Client: How does a small protein grip a surface where oily side chains lie among charged and polar ones? My target is an AAA domain-containing protein from Bacilli.

Target sequence: MLQHKISSKVSSMTKRKLLFIIGEHLTGKSKGVQDYLKEHFGDDWKNHYVDVGLYLQNELSEDQINTYKIFPDEFENDSVQVISQLFNNKHEDFLVFDHCDWLFAEQQTEWLKILMREAEVDRTIIVIVPEEYSGLVPAHSYSVINLRGGFN

Starting minibinder: SNIMEKIRELVAEMYENLPKNPEDFKEDMKKALASGSPDAVLKVLEEQPVEIFIVASQYARRIKALL

Structure prediction before any mutation:
């Protein structure tokens, strides 16, 4: 069960409290993590969950989004800024980042460095990683749960 | 085909995660899915207005990864 694997990994992390959950799309990793959050945080569970794609869509202005069709490098820079500013506004010490496709797509390390820095203080951070980006996960340095074909 | 079945499931997931679901987008997607052409679906996803562009493009990338 994914929830038990999360609990086991979270309880064992003493430094660099960053956990990657890797799996193919449509394998239930989002639901499994959301169920974990509901179990541990109850009705406030959404405060601990960040849908990155939707967050970027809501935080970027229409003018900014219109430029990305012409200047895609600006999207990469702006998305890093949006994620950095997220931590100015969210003070929860346990956060899940889901739907992170855009942050991995250009092999960007700058947003991941922000998460790594936040996880070295008192925050626990979980990142849900699509399987196609599994090669970008620093598995030697951080905790990983790898889902092969969904929950077993 | 098996690929189109996965594309239909990804589109269904996207609809649950969109901030808005404009009627023109829904109609265009319905036609693209009915065509059985992944390229038709990708074209719809990549030609969207700004209010859904980031999320729709995210799912375009997911569909491209199947191909």
């Amino acid at each position: 069960m994914l929830q038990h694997k999360i609990s086991s990994k979270v309880s064992s992390m003493t430094k660099r409290k960053l956990l990657f959950i890797i799996g193919e799309h449509l394998t239930g990793k989002s639901k499994g993590v959301q169920d974990y959050l509901k179990e541990h945080f109850g009705d406030d569970w959404k405060n601990h969950y960040v849908d990155v794609g939707l967050y970027l869509q809501n935080e970027l202005s229409e003018d900014q989004i219109n430029t990305y069709k012409i200047f895609p490098d600006e999207f990469e820079n702006d998305s890093v800024q949006v994620i950095s500013q997220l931590f100015n506004n969210k003070h929860e010490d346990f956060l899940v980042f889901d739907h992170c496709d855009w942050l991995f797509a250009e092999q960007q390390t700058e947003w991941l460095k922000i998460l790594m820095r936040e996880a070295e203080v008192d925050r626990t951070i979980i990142v849900i990683v699509p399987e196609e980006y599994s090669g970008l996960v620093p598995a030697h340095s951080y905790s990983v749960i790898n889902l092969r074909g969904g929950f077993n | 085909s098996n690929i189109m079945e996965k594309i239909r499931e990804l589109v269904a997931e996207m609809y649950e995660n969109l901030p808005k679901n404009p009627e023109d987008f829904k109609e265009d997607m319905k036609k693209a899915l009915a065509s059985g052409s992944p390229d038709a679906v990708l074209k719809v996803l990549e030609e969207q207005p700004v209010e859904i562009f980031i999320v729709a493009s995210q799912y375009a990338r997911r569909i491209k990864a199947l191909l």

Consultant: It has to cover nonpolar surface without leaving polar groups stripped of water and unpaired. All the structures and outcomes here are computed, not measured.

Client: What does p.Ile3Leu do in the binder's first helix?

Consultant: Predicted binding is stronger, and this design becomes the incumbent, the one further mutations build on. Neither side chain keeps steady contact with the target, so the contacts don't explain the gain.

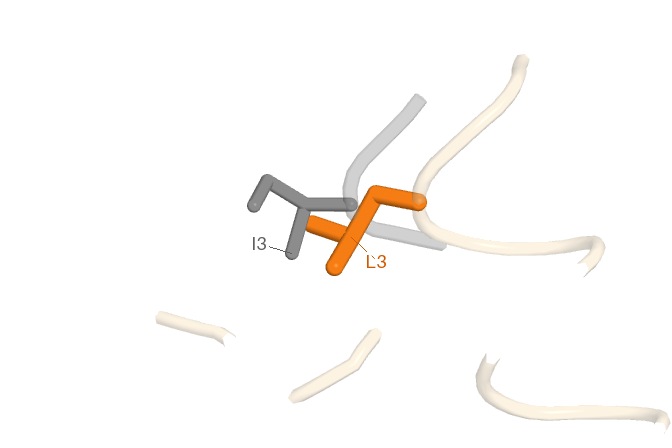
Binder p.Ile3Leu, with the old side chain gray and the new orange; target residues, blue in close-ups, are too distant to appear here. Only one of the repeated predictions is pictured each time, with dashes for its possible hydrogen bonds; the text follows the consensus of the predictions, so the two can differ.

Client: And p.Ile52Val/p.Tyr59Leu/p.Arg62Ser?

Consultant: Predicted binding is much weaker, with no reliable placement on the target. Binder Arg62, in helix 4, rests against target His25, hydrogen-bonds to His99 and forms a salt bridge with Asp101, while the other two positions only graze the target. Serine lacks that reach and charge, a plausible cause that this design doesn't isolate.

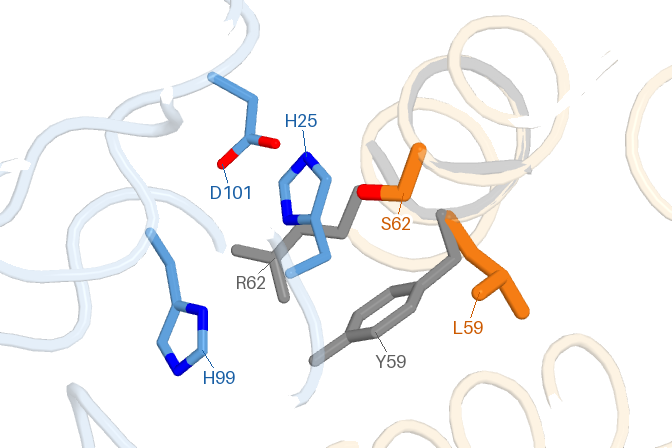
Binder p.Tyr59Leu/p.Arg62Ser, overlaid on the incumbent's pose, with target His25, His99 and Asp101.

Client: What about p.Val50Asp, in the loop before helix 4?

Consultant: It makes predicted binding far weaker and the pose uncertain. Binder Val50 lies against target Glu62, Ile65 and Asn66, its backbone hydrogen-bonded to Gln57. Aspartate probably suits neither the oily isoleucine nor the negative glutamate.

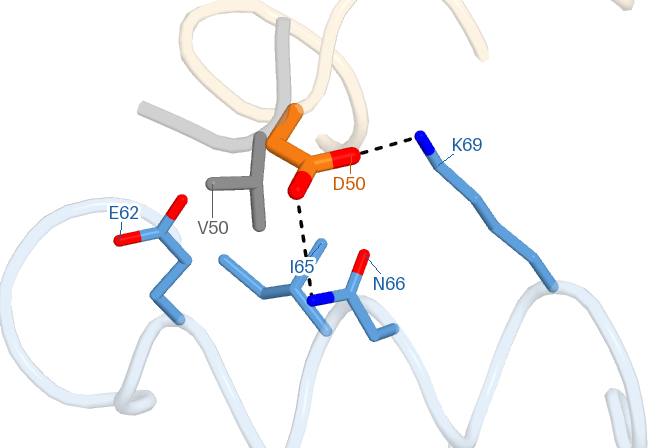
Binder p.Val50Asp with target Glu62, Ile65, Asn66 and Lys69.

Client: How does p.Glu9Gln/p.Gln48Glu/p.Arg61Ser fare?

Consultant: Much weaker binding is predicted. Binder positions 9 and 48 keep their contacts. Binder Arg61, however, covers target Trp102 and Ala105 and pairs with Glu106, whereas serine merely brushes Tyr133. Binder Val55 also loses its backbone bond to target Gln57. Shortening the arginine is the likeliest cause among the three.

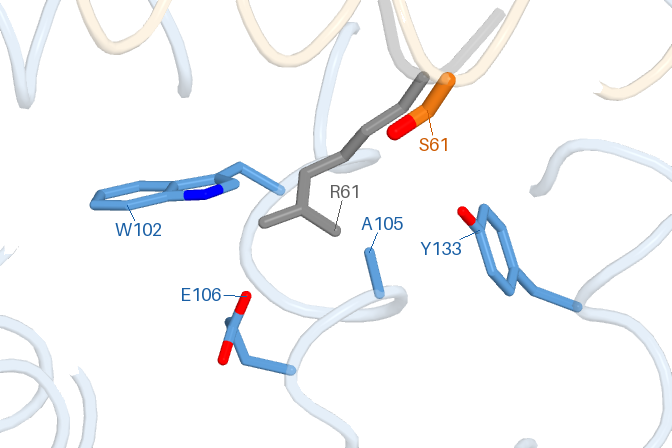
Binder p.Arg61Ser with target Trp102, Ala105, Glu106 and Tyr133.

Client: What happens with p.Glu13His in helix 1?

Consultant: Predicted binding weakens. The glutamate skims target Leu26 and His99, the histidine only His99. Binder Lys6 also leaves target Leu26, which may outweigh a new backbone bond from binder Ile54 to target Trp102.

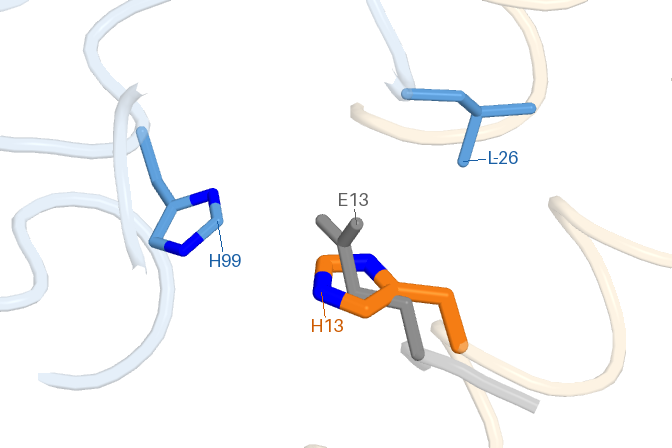
Binder p.Glu13His with target Leu26 and His99.

Client: And p.Glu51Leu in the loop?

Consultant: Binding is predicted to be far weaker, without a dependable pose. Binder Glu51 bonds to target Gln57 through its backbone, which leucine also has, so the contacts offer little explanation. Perhaps the loop needs a polar residue here.

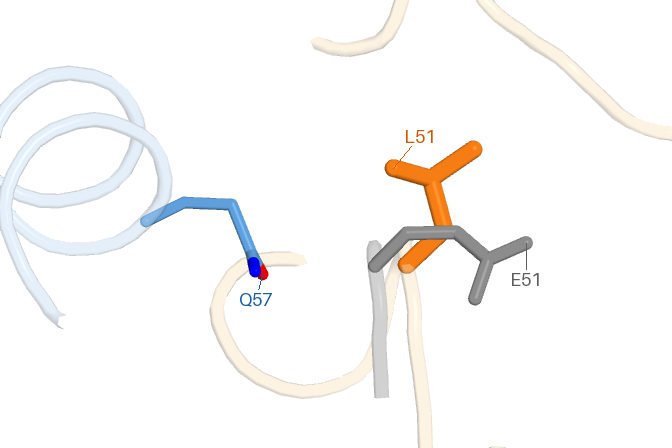
Binder p.Glu51Leu, overlaid on the incumbent's pose, with target Gln57.

Client: What comes of p.Leu10Phe/p.Asn17Met/p.Phe53His?

Consultant: Far weaker predicted binding, and no settled placement. Binder Leu10 meets target Leu26, binder Asn17 is peripheral, and binder Phe53 nestles against target Ile65, Lys69 and Trp102. The more polar histidine may cover that patch poorly, but any of the three could contribute.

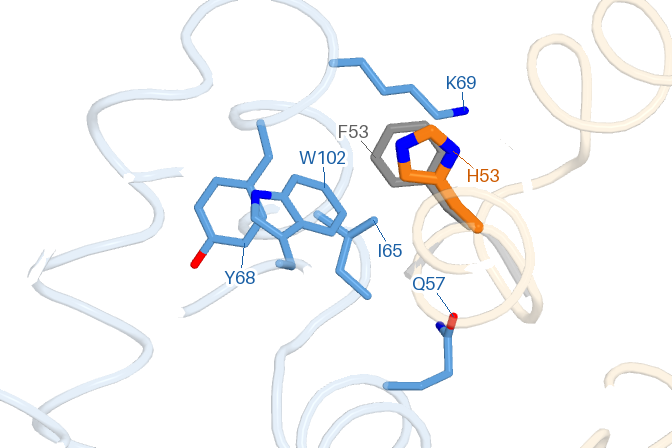
Binder p.Phe53His, overlaid on the incumbent's pose, with target Gln57, Ile65, Tyr68, Lys69 and Trp102.

Client: How about p.Phe53Tyr/p.Ile54Met/p.Gln58Lys, all in helix 4?

Consultant: Predicted binding becomes much weaker, leaving the pose unresolved. Binder Ile54 fits among target Gly53, Gln57, Ile65, Phe75 and Trp102, while binder Gln58 touches target His99 and Asp101. Methionine may fit that pocket badly, or lysine may disturb its polar edge; their effects aren't separated.

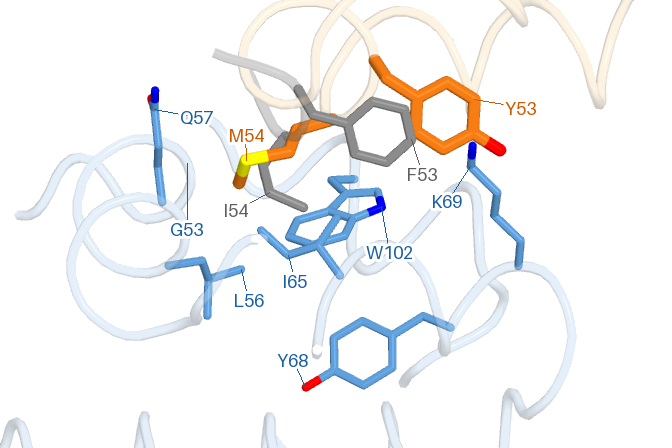
Binder p.Phe53Tyr/p.Ile54Met with target Gly53, Leu56, Gln57, Ile65, Tyr68, Lys69 and Trp102.

Client: What does p.Arg62Lys do?

Consultant: It strengthens predicted binding and joins p.Ile3Leu in the incumbent. Lysine keeps arginine's contacts with target His25, His99 and Asp101, salt bridge included. Binder Gln58 now reaches target Gly53 and trades packing against His99 for a hydrogen bond to its backbone. The slimmer cation may let the helix settle better, although binder Glu51 now approaches the like charge of target Glu62.

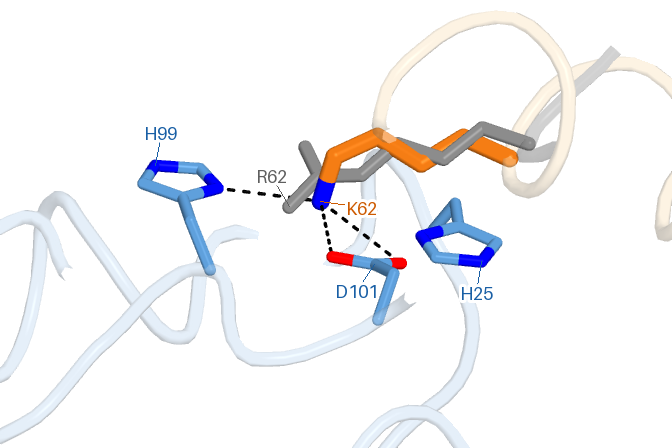
Binder p.Arg62Lys with target His25, His99 and Asp101.

Client: And p.Pro19Asn/p.Ile54Glu/p.Ala65Val?

Consultant: The prediction is much weaker binding, with no trustworthy pose. Binder Pro19 touches target Leu54, and binder Ala65 touches target Glu132. Suspicion falls mainly on binder position 54, since burying a charge among target Tyr68, Phe75 and Trp102 should be costly, though the other mutations may matter.

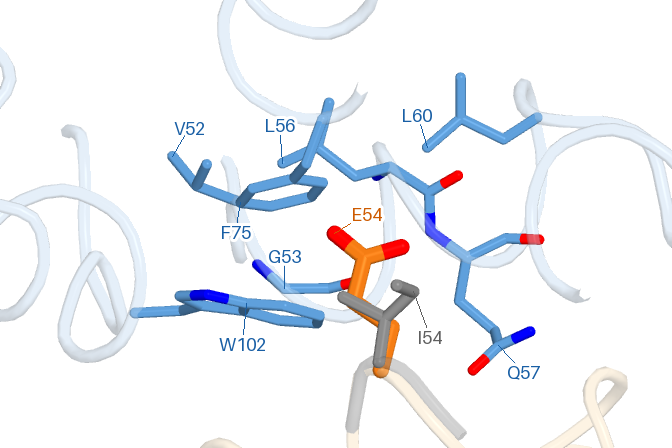
Binder p.Ile54Glu, overlaid on the incumbent's pose, with target Val52, Gly53, Leu56, Gln57, Leu60, Phe75 and Trp102.

Client: What about p.Phe53Asp?

Consultant: Predicted binding is far weaker, and the binder finds no clear position. A small, charged aspartate presumably cannot replace the ring's broad contact with target Ile65, Lys69 and Trp102, even with that lysine available to pair with.

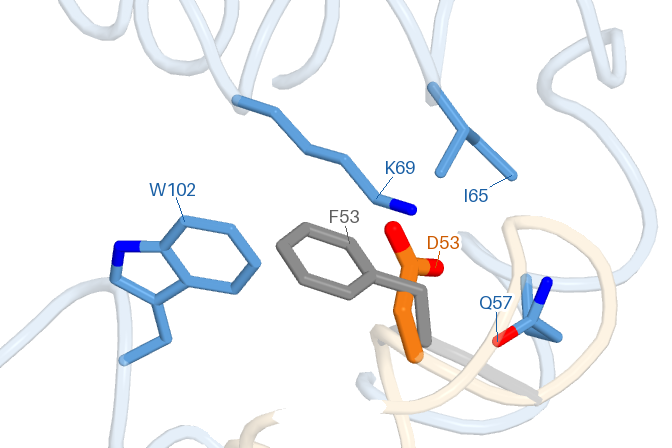
Binder p.Phe53Asp, overlaid on the incumbent's pose, with target Gln57, Ile65, Lys69 and Trp102.

Client: How does p.Val50Glu compare with the incumbent?

Consultant: Its predicted binding is much weaker. Glutamate retains valine's packing and backbone bond and adds target Asn66, but brings negative charge close to target Glu62. Binder Gln58 also loses a bond to the backbone of target Asp101. Repulsion would explain both acidic replacements here.

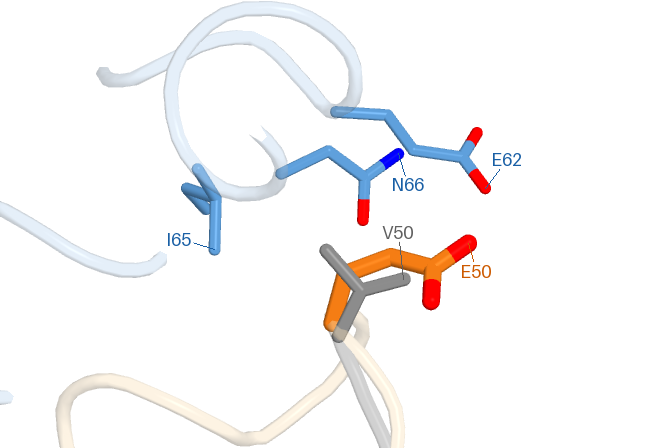
Binder p.Val50Glu with target Glu62, Ile65 and Asn66.

Client: And p.Phe53Tyr alone?

Consultant: Predicted binding is about unchanged, so the incumbent keeps phenylalanine. Tyrosine preserves the packing against target Ile65, Lys69 and Trp102 and the backbone bond to Gln57. This suggests the ring is what counts, and points to the other two mutations in the earlier design containing it.

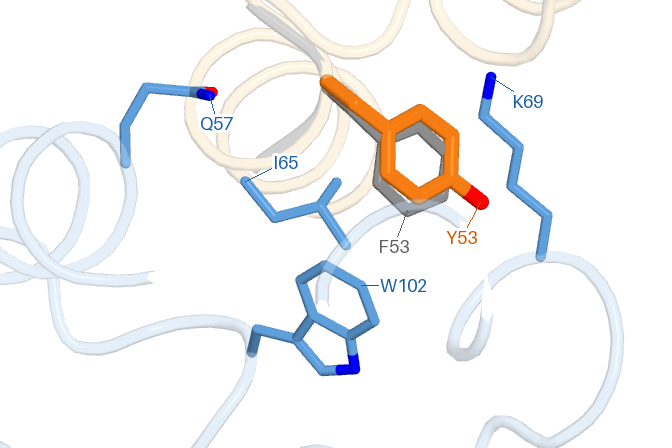
Binder p.Phe53Tyr with target Gln57, Ile65, Lys69 and Trp102.

Client: What follows from p.Asn17Tyr in helix 1?

Consultant: Weaker predicted binding. Asparagine lightly touches target Asp51 and Leu54, whereas tyrosine hydrogen-bonds to target Gln34. That bond may not repay the cost of accommodating a bulky ring.

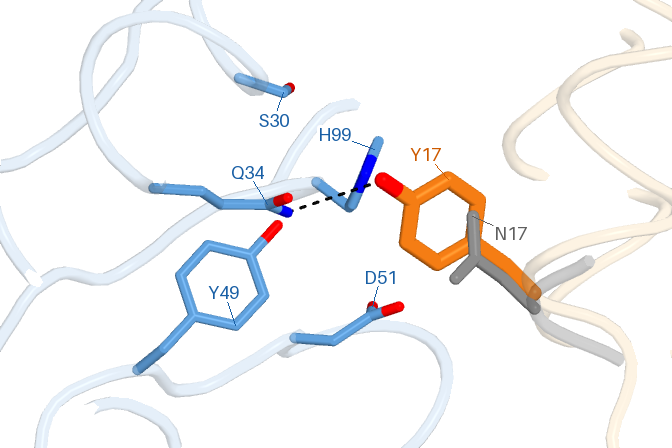
Binder p.Asn17Tyr with target Ser30, Gln34, Tyr49, Asp51 and His99.

Client: What about p.Lys62Tyr?

Consultant: Binding comes out much weaker in the prediction. Tyrosine touches target His25 and His99 and hydrogen-bonds to Asp101, but the salt bridge is gone. Binder Phe53 also leaves target Trp102, and binder Gln58 loses target Gly53 and its bond to the Asp101 backbone. A positive charge here seems to help seat the helix.

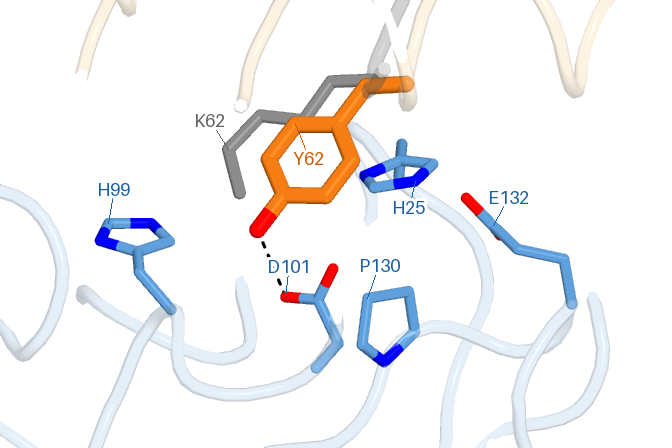
Binder p.Lys62Tyr with target His25, His99, Asp101, Pro130 and Glu132.

Client: How does p.Asn17Thr/p.Val50Ala/p.Ile52Val fare?

Consultant: Predicted binding is stronger, and all three enter the incumbent. Binder Thr17 now packs against target Leu54, as binder Pro19 leaves it. Binder Ala50 keeps valine's contacts, and Val52 stays marginal. Binder Gln48 gains a backbone hydrogen bond to target Lys69, and binder Glu51 is no longer close to target Glu62. Better packing or less repulsion could be responsible, but no single mutation can take the credit.

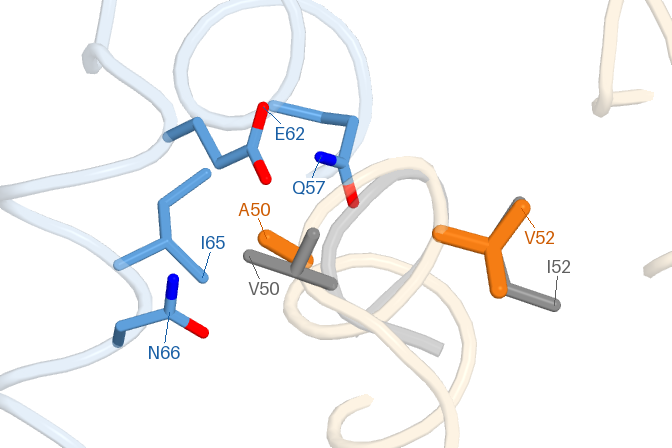
Binder p.Val50Ala/p.Ile52Val with target Gln57, Glu62, Ile65 and Asn66.

Client: And p.Leu10Arg/p.Ala50His/p.Gln58Val?

Consultant: This design has far weaker predicted binding and no convincing pose. Binder Gln58 hydrogen-bonds to the backbones of target His99 and Trp102, which valine's side chain cannot do. Arginine also brings charge toward target Leu26, and histidine adds bulk beside target Glu62 and Ile65, so each could contribute.

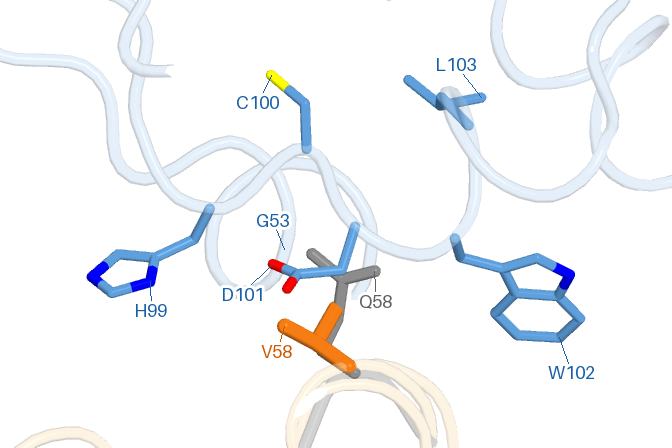
Binder p.Gln58Val, overlaid on the incumbent's pose, with target Gly53, His99, Cys100, Asp101, Trp102 and Leu103.

Client: What does p.Lys62Arg do in this setting?

Consultant: It leaves predicted binding much weaker, so lysine stays. Arginine makes the same direct contacts, but binder Val55 loses target Leu54, and binder Gln58 loses target Gly53 and its bond to the His99 backbone. Binder Arg61 gains target Ala105 and a salt bridge to Glu106, apparently too little to compensate. As with the opposite swap, the effect seems to run through neighboring residues.

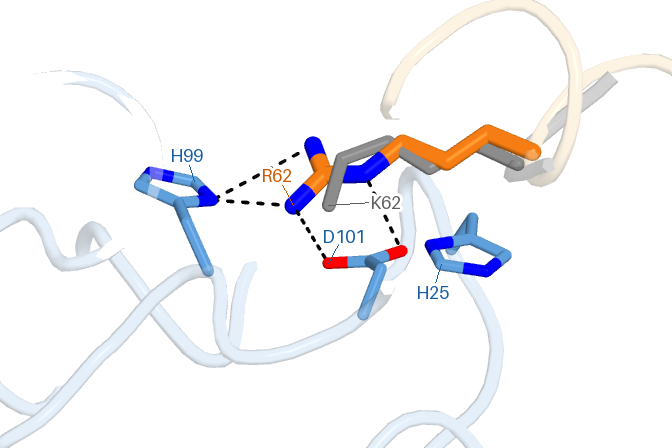
Binder p.Lys62Arg with target His25, His99 and Asp101.

Client: Which design is best overall?

Consultant: The one carrying p.Ile3Leu/p.Asn17Thr/p.Val50Ala/p.Ile52Val/p.Arg62Lys. Its predicted binding is far stronger than the starting design's, and its interface is modelled with confidence.

Final sequence: SNLMEKIRELVAEMYETLPKNPEDFKEDMKKALASGSPDAVLKVLEEQPAEVFIVASQYARKIKALL

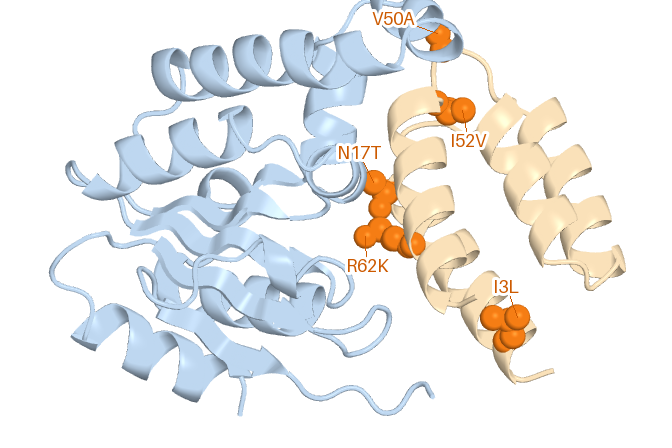
The final complex, with the target pale blue, the binder pale orange and side chains that differ from the start as orange spheres.

Client: So what does this target want from a binder?

Consultant: The predictions favor a nonpolar center on helix 4: phenylalanine or tyrosine at binder position 53 and isoleucine at 54, against target Ile65 and Trp102. Around it, the backbone of binder residues 50, 51 and 53 to 55 hydrogen-bonds to target Gln57.

At the polar edge, they favor binder Gln58 bonding to the target backbone, binder Arg61 lying over target Trp102, and lysine rather than arginine at binder position 62, paired with target Asp101. Support for binder positions 54, 58 and 61 comes from contacts and combined mutations, so it is less certain. They also favor small, uncharged alanine or valine at binder position 50, and a first helix resting on target Leu26 and Leu54.

They disfavor acidic side chains at binder positions 50 and 53, and probably 54, along with leucine at 51, histidine at 13, a bulky ring at 17 and loss of the positive charge at 62.